# Minibinder mutations against peptidoglycan L-alanyl-D-glutamate endopeptidase CwlK

Target sequence: MTLNAKSIERLTGVHPHLVAIVQRTAAASAIPFQVSEGLRTPERQRELVAKGASQTQNSRHLTGHAVDVVLLNPDGSANWDFAKYREFSKDFLAAAAALSHPVIWGGAWTTLRDGPHFELDRKVYP

Starting binder: NAEREMLRRLRAAQEEFIEVAAASKSESAFEMYHDIMDAVRRNGDSETIYRRFKSATRELRAQ

The two are predicted to dock like this:
């Protein structure tokens, strides 16, 4: 699939290794998706903190080390099914492995899972 | 115990939000989701996260 213009724009300022993973995933995956968030500006972070939507000024999105995706249904609406995000994560993680750019998938977290979220592994990318 | 009960409430609140978001067609639903989950990723206060999911769910239902 081809990333739409909004997804490409949202990759601006994202770490080049993570951009490469997203682009490889788009070329390889049969699951349509968009990038829903990439680099979060300091202005956006302050806005989220002021609204009570975020408790801190520190996020992997602030440094371009994270992307969130939204998977698409056939009608173009957002897919919210975790099983679909697990299926997609296999494609994303395979792309990361092929490029040797270690990533962490939020859907594998044990407290409250986050299927849309992917970030570069802090062990390699502090 | 209290930790297990709070986690169960959080998961239930997340599931309810997702169910309503999936039905709502709201353009803002993913933004709400991302913002709440950002707090989770930073070990934010569990009661605050719970209330955020409940509030966001009410907002989507009102749309």
């Amino acid at each position: 699939m081809t990333l739409n213009a909004k997804s490409i724009e949202r990759l601006t300022g994202v770490h080049p290794h993570l951009v490469a993973i997203v682009q490889r995933t788009a070329a390889a995956s049969a699951i349509p998706f968009q990038v829903s968030e990439g680099l979060r500006t300091p202005e956006r972070q302050r806005e989220l903190v002021a609204k009570g939507a975020s408790q801190t000024q520190n996020s992997r999105h602030l440094t371009g080390h994270a992307v969130d995706v939204v998977l698409l249904n056939p009608d173009g609406s957002a897919n919210w099914d975790f099983a679909k995000y697990r299926e997609f994560s296999k494609d994303f993680l395979a792309a990361a492995a092929a490029l040797s750019h270690p990533v962490i998938w939020g859907g594998a977290w044990t407290t409250l899972r986050d299927g849309p979220h992917f970030e570069l592994d802090r062990k390699v990318y502090p | 115990n209290a930790e297990r009960e709070m986690l169960r409430r959080l998961r239930a609140a997340q599931e309810e939000f997702i169910e309503v978001a999936a039905a709502s067609k709201s353009e803002s639903a993913f933004e709400m989701y991302h913002d709440i989950m950002d707090a989770v990723r930073r070990n934010g206060d569990s009661e605050t996260i719970y209330r955020r999911f409940k509030s966001a769910t009410r907002e989507l239902r009102a749309q």

All structures and outcomes here were computed by a prediction model, not measured in an assay.

## The target's Trp80 patch and Ser54–Ser59 loop

In step 1, the prediction for A22Y/Y33F was weaker binding. The binder's Ala22 and Tyr33 had both rested against target Trp80, and Tyr33 had also hydrogen-bonded to target Asp114. Crowding at position 22 or loss of the tyrosine hydroxyl might have been responsible, but the variant could not be reliably placed on the target. The starting binder remained the parent sequence.

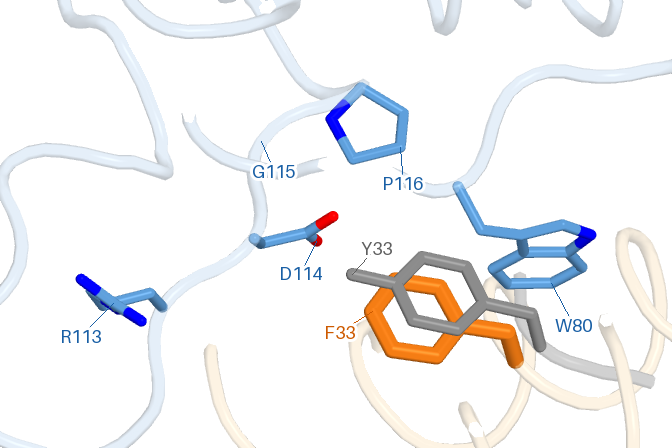
Y33F near target Trp80, Asp114 and Pro116, with the old side chain gray, the new one orange and target residues blue. Here and below, any dashes link polar atoms that lie close in one sampled model; the text goes by what most predictions agree on, which may be fewer bonds.

In step 2, the E31R/R42E substitutions enhanced predicted affinity and were carried forward. Binder Arg42 had lain along the target's Ser54–Ser59 loop, close to the like-charged target Arg40. Glu42 removed that apparent repulsion and hydrogen-bonded to Thr56 and the Ser59 backbone. Binder position 31, meanwhile, traded a salt bridge with target Arg44 for a like-charge encounter. Position 42 looked the likelier source of the gain, though this step did not separate them.

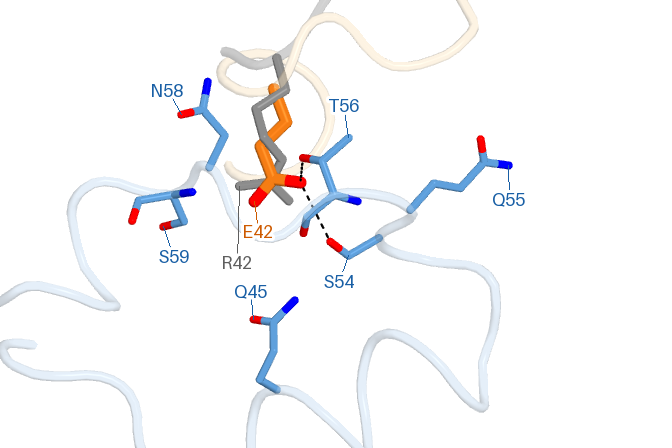
R42E beside target Ser54, Thr56, Asn58 and Ser59.

Versus the parent sequence, step 3's F30M variant was predicted to be the stronger binder, and it was kept. Binder Phe30 had touched target Val70, Ala78, Trp80 and Pro116, whereas Met30 touched only Val70 and Trp80. A flexible chain may have fitted this hydrophobic patch better than a rigid ring, but the contacts alone did not explain the gain.

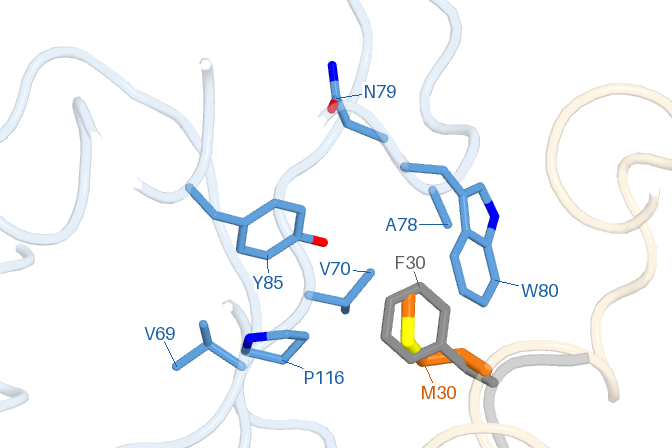
F30M among target Val70, Ala78, Trp80 and Pro116.

## Around the target's Arg40 and Thr111

Step 4 introduced D38I, which was computed to destabilize binding and was dropped. Binder Asp38 had formed a salt bridge with target Arg40 and a hydrogen bond with Ser59. Ile38 lay against Arg40 and Leu48 but could make neither bond, suggesting that nonpolar contact was a poor replacement for a carboxylate here.

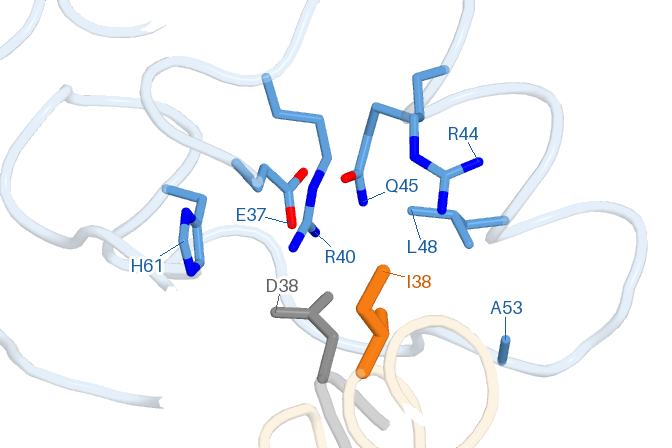
D38I near target Arg40 and Leu48.

With R11Y in step 5, the binder's predicted affinity fell sharply, and the mutation was discarded. Like Arg11 in the binder's first helix, Tyr11 hydrogen-bonded to the backbone of target Thr110 and Thr111 and touched Leu112. The ring also leaned on Thr111, while binder Leu7 lost its contact there. These small differences did not account for so large a drop, although arginine's charge or flexibility may have mattered.

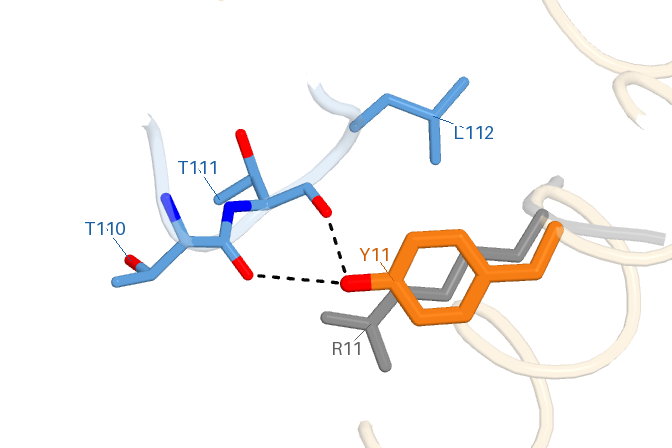
R11Y beside target Thr110, Thr111 and Leu112.

In step 6, D38F/R52E was expected to weaken the complex and was set aside. Binder Phe38 spread across target Arg40, Gln45, Leu48, Ser59 and His61, but gave up the aspartate's salt bridge and hydrogen bond. Glu52, in the binder's third helix, lost the arginine's contact with target Ala53. The result echoed D38I, though either mutation could have contributed.

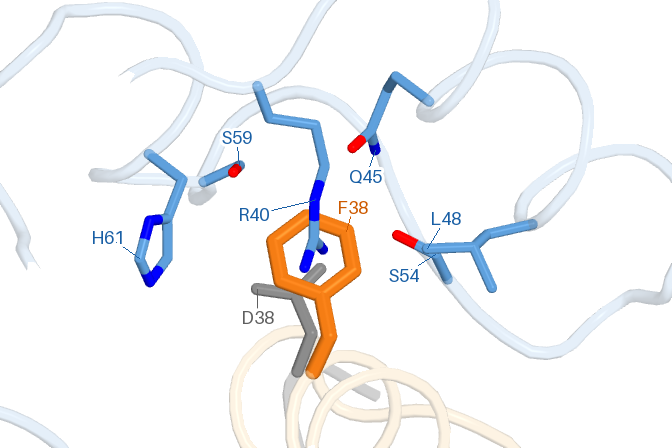
D38F among target Arg40, Gln45, Leu48, Ser59 and His61.

## The target's Asp68, Asp114 and neighboring surfaces

For Y33R in step 7, the prediction was tighter binding, and the variant became the parent sequence. Binder Arg33 kept the tyrosine's contacts with target Trp80 and Pro116, and replaced its hydrogen bond to Asp114 with salt bridges to both Asp68 and Asp114. Arginine probably suited a site where a nonpolar stem could lie on the rings while a charged tip reached the acids. Binder His34 also changed partners, exchanging its hydrogen bond to target Ser36 for one to Arg40.

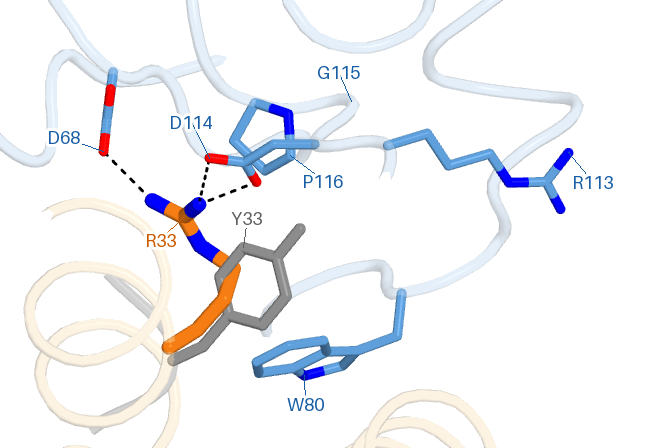
Y33R among target Asp68, Trp80, Asp114 and Pro116.

The R31L/R33Y substitutions of step 8 reduced predicted affinity and were not kept. Restoring binder Tyr33 removed the salt bridges to target Asp68 and Asp114, and His34 returned to its earlier partners. Binder Arg31 had by then been pairing with target Glu37, whereas Leu31 merely grazed Ser36. The loss agreed with step 7, but both positions had surrendered charge pairs.

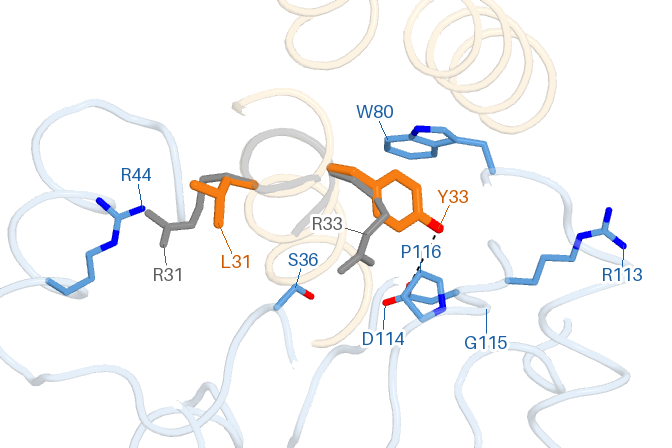
R31L/R33Y near target Ser36, Arg44, Trp80 and Asp114.

Relative to the parent sequence, step 9's A21M/A22L/M37L variant was predicted to bind far more weakly, and it was dropped. The binder's Ala21 and Ala22 had sat against target Trp80, and its Met37 against Leu112 and Asp114. No dependable binding arrangement emerged for the variant. As in step 1, enlarging an alanine may have crowded Trp80, but neither step tested that alone.

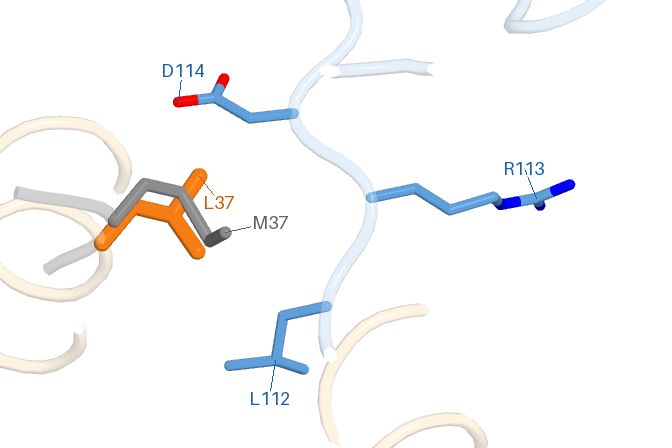
M37L beside target Leu112, Arg113 and Asp114.

Step 10 combined L7F/R31M/D35R, which was computed to be strongly destabilizing for binding and was discarded. In the parent sequence, binder Leu7 had touched target Thr111, Arg31 had paired with Glu37, and Asp35 with Arg40 and Arg44. None of the replacements held a steady contact. The binder shifted, and its Arg33 lost the salt bridge to target Asp68. Reversing a charge opposite the target's arginines was a plausible cause, though not an isolated one.

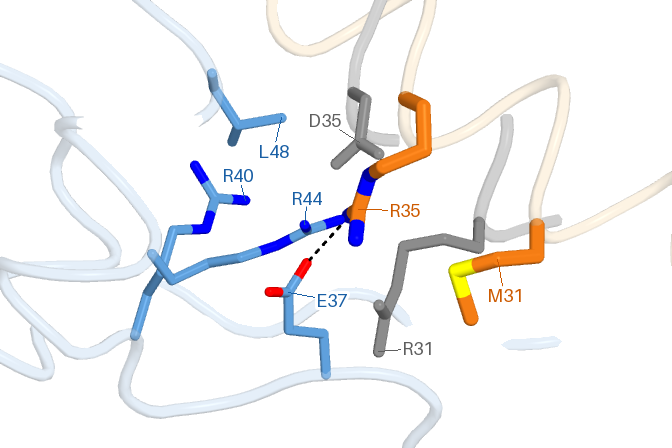
R31M/D35R near target Glu37, Arg40, Arg44 and Leu48.

## The target's Arg40, Ala53 loop and Trp80

With D38E/N43G/R52M in step 11, predicted affinity rose, and all three mutations were carried forward. The longer binder Glu38 preserved the aspartate's bonds to target Arg40 and Ser59 and also packed against Arg40. Binder loop position 43 made no lasting target contact before or after, and Met52 still touched target Ala53 but lacked the arginine's hydrogen bond to its backbone. Elsewhere, binder Asp35 gained a salt bridge to target Lys51, and Ala39 a backbone hydrogen bond to Ala53. No single mutation could be credited.

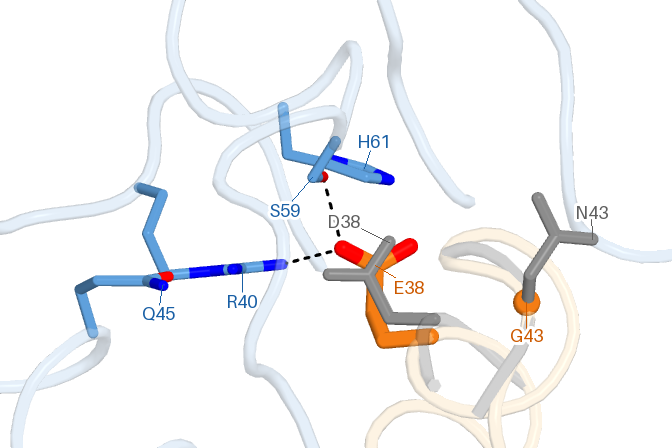
D38E/N43G, shown with target Arg40, Gln45, Ser59 and His61.

In step 12, T48I was expected to leave the complex about as stable as before, and it was not adopted. Neither threonine nor isoleucine at this position in the binder's third helix held a contact with the target, which probably explained the indifference.

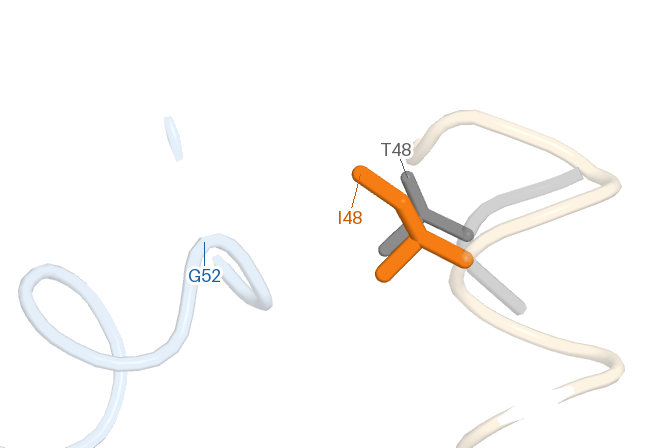
T48I, shown with target Gly52.

The prediction for E38R/E42P in step 13 was much weaker binding, so the parent sequence stayed. Binder Arg38 found salt bridges with target Glu37 and Asp68, but sat close to the positive Arg40 and Arg44, and binder His34 lost its hydrogen bond to Arg40. Pro42 touched target Thr56 without the glutamate's hydrogen bonds to Ser54 and Thr56. Charge repulsion, lost bonds and proline's tendency to distort a helix could each have contributed.

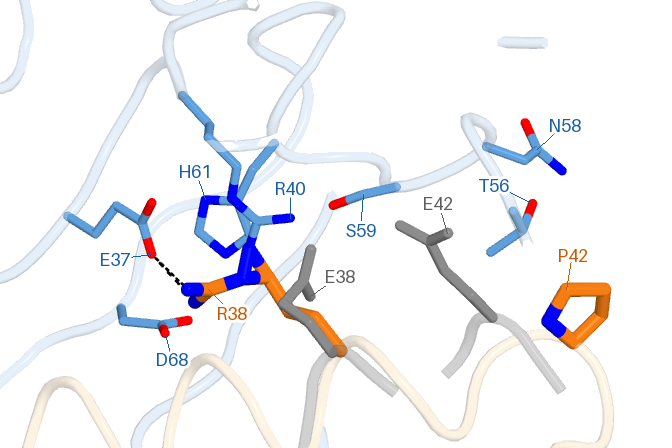
E38R/E42P near target Glu37, Arg40, Thr56 and Asp68.

In step 14, the L10F/E42D substitutions greatly reduced predicted affinity and were dropped. Binder Leu10 had rested on target Leu112, while Glu42 had bonded to Ser54 and Thr56. Phenylalanine may have been too bulky, or aspartate too short, but the variant's placement was too uncertain to tell.

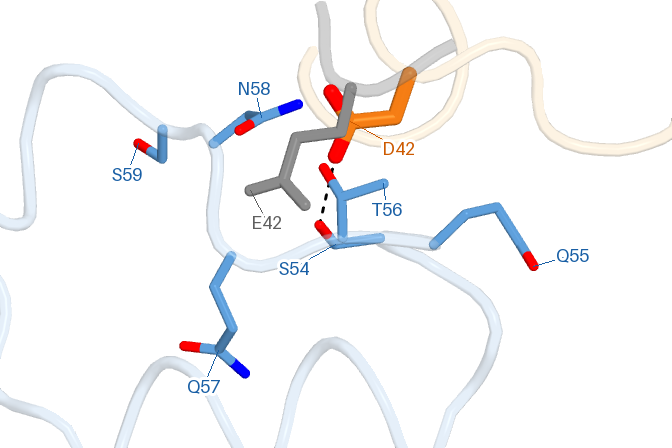
E42D beside the target loop from Ser54 to Ser59.

Compared with the parent sequence, step 15's I18F/R33V variant was modelled as a much weaker binder and was not kept. Both new side chains still touched target Trp80, but Val33 lacked the arginine's salt bridges to Asp68 and Asp114 and its contact with Pro116. Binder Phe17, Ala22 and Ala29 also lost contact with Trp80, suggesting that the pair had disturbed the whole hydrophobic cluster.

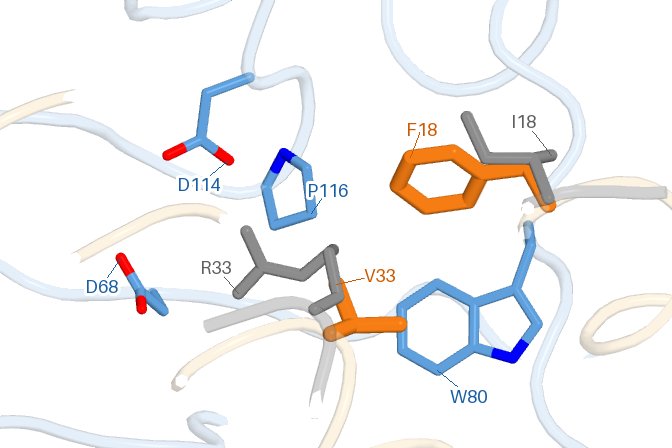
I18F/R33V near target Asp68, Trp80, Asp114 and Pro116.

Step 16 introduced E42R, which was computed to destabilize binding and was discarded. Binder Glu42 had hydrogen-bonded to target Ser54 and Thr56, whereas Arg42 only brushed the loop. This lone reversion supported the inference from step 2 that glutamate suited the site better, probably because it could accept hydrogen bonds from the loop.

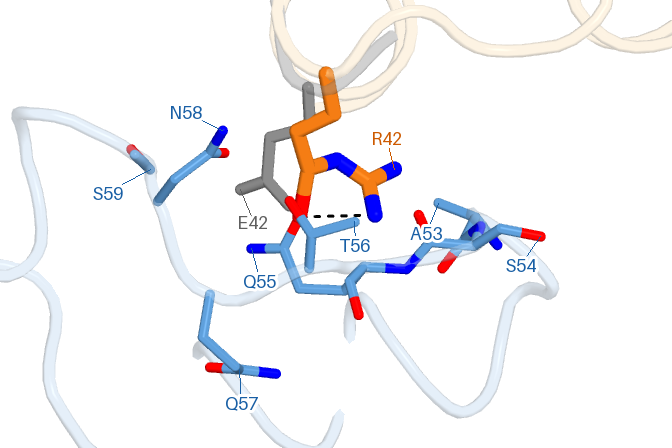
E42R beside target Ala53, Ser54, Gln55, Thr56 and Asn58.

## What the predictions favor against CwlK

The best design came from step 11 and carried F30M/E31R/Y33R/D38E/R42E/N43G/R52M. Its interface was confidently modelled, and it was predicted to bind far better than the starting binder.

Final binder: NAEREMLRRLRAAQEEFIEVAAASKSESAMRMRHDIMEAVREGGDSETIYRMFKSATRELRAQ

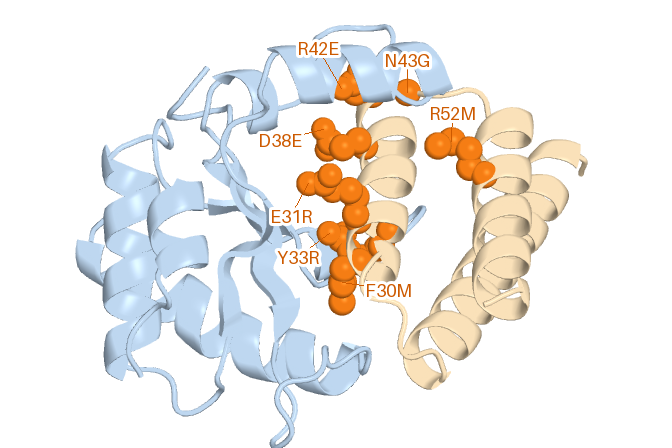
The whole final complex, with the target pale blue, the binder pale orange and side chains that differ from the start as orange spheres.

The predictions favored a hydrophobic cradle for target Trp80, built from binder Phe17, Ile18, Ala21, Ala22, Ala29 and Met30, with methionine preferred to phenylalanine at position 30. Beside it, binder Arg33 paired with target Asp68 and Asp114. Binder Arg41 also paired with Asp114, though it was never varied. Binder Leu10, Gln14, Met37 and Val40 covered target Leu112, and Arg11 held the Thr110–Thr111 backbone.

Further along the binder's second helix, the predictions favored acids: Asp35 facing target Arg44 and Lys51, Glu38 facing Arg40 and Ser59, and Glu42 bonding to Ser54 and Thr56.

Single mutations argued against tyrosine at binder position 11, isoleucine at 38 and arginine at 42. Combined mutations suggested, less firmly, avoiding extra bulk at positions 10, 18, 21 and 22, positive charge at 35 or 38, and proline or aspartate at 42.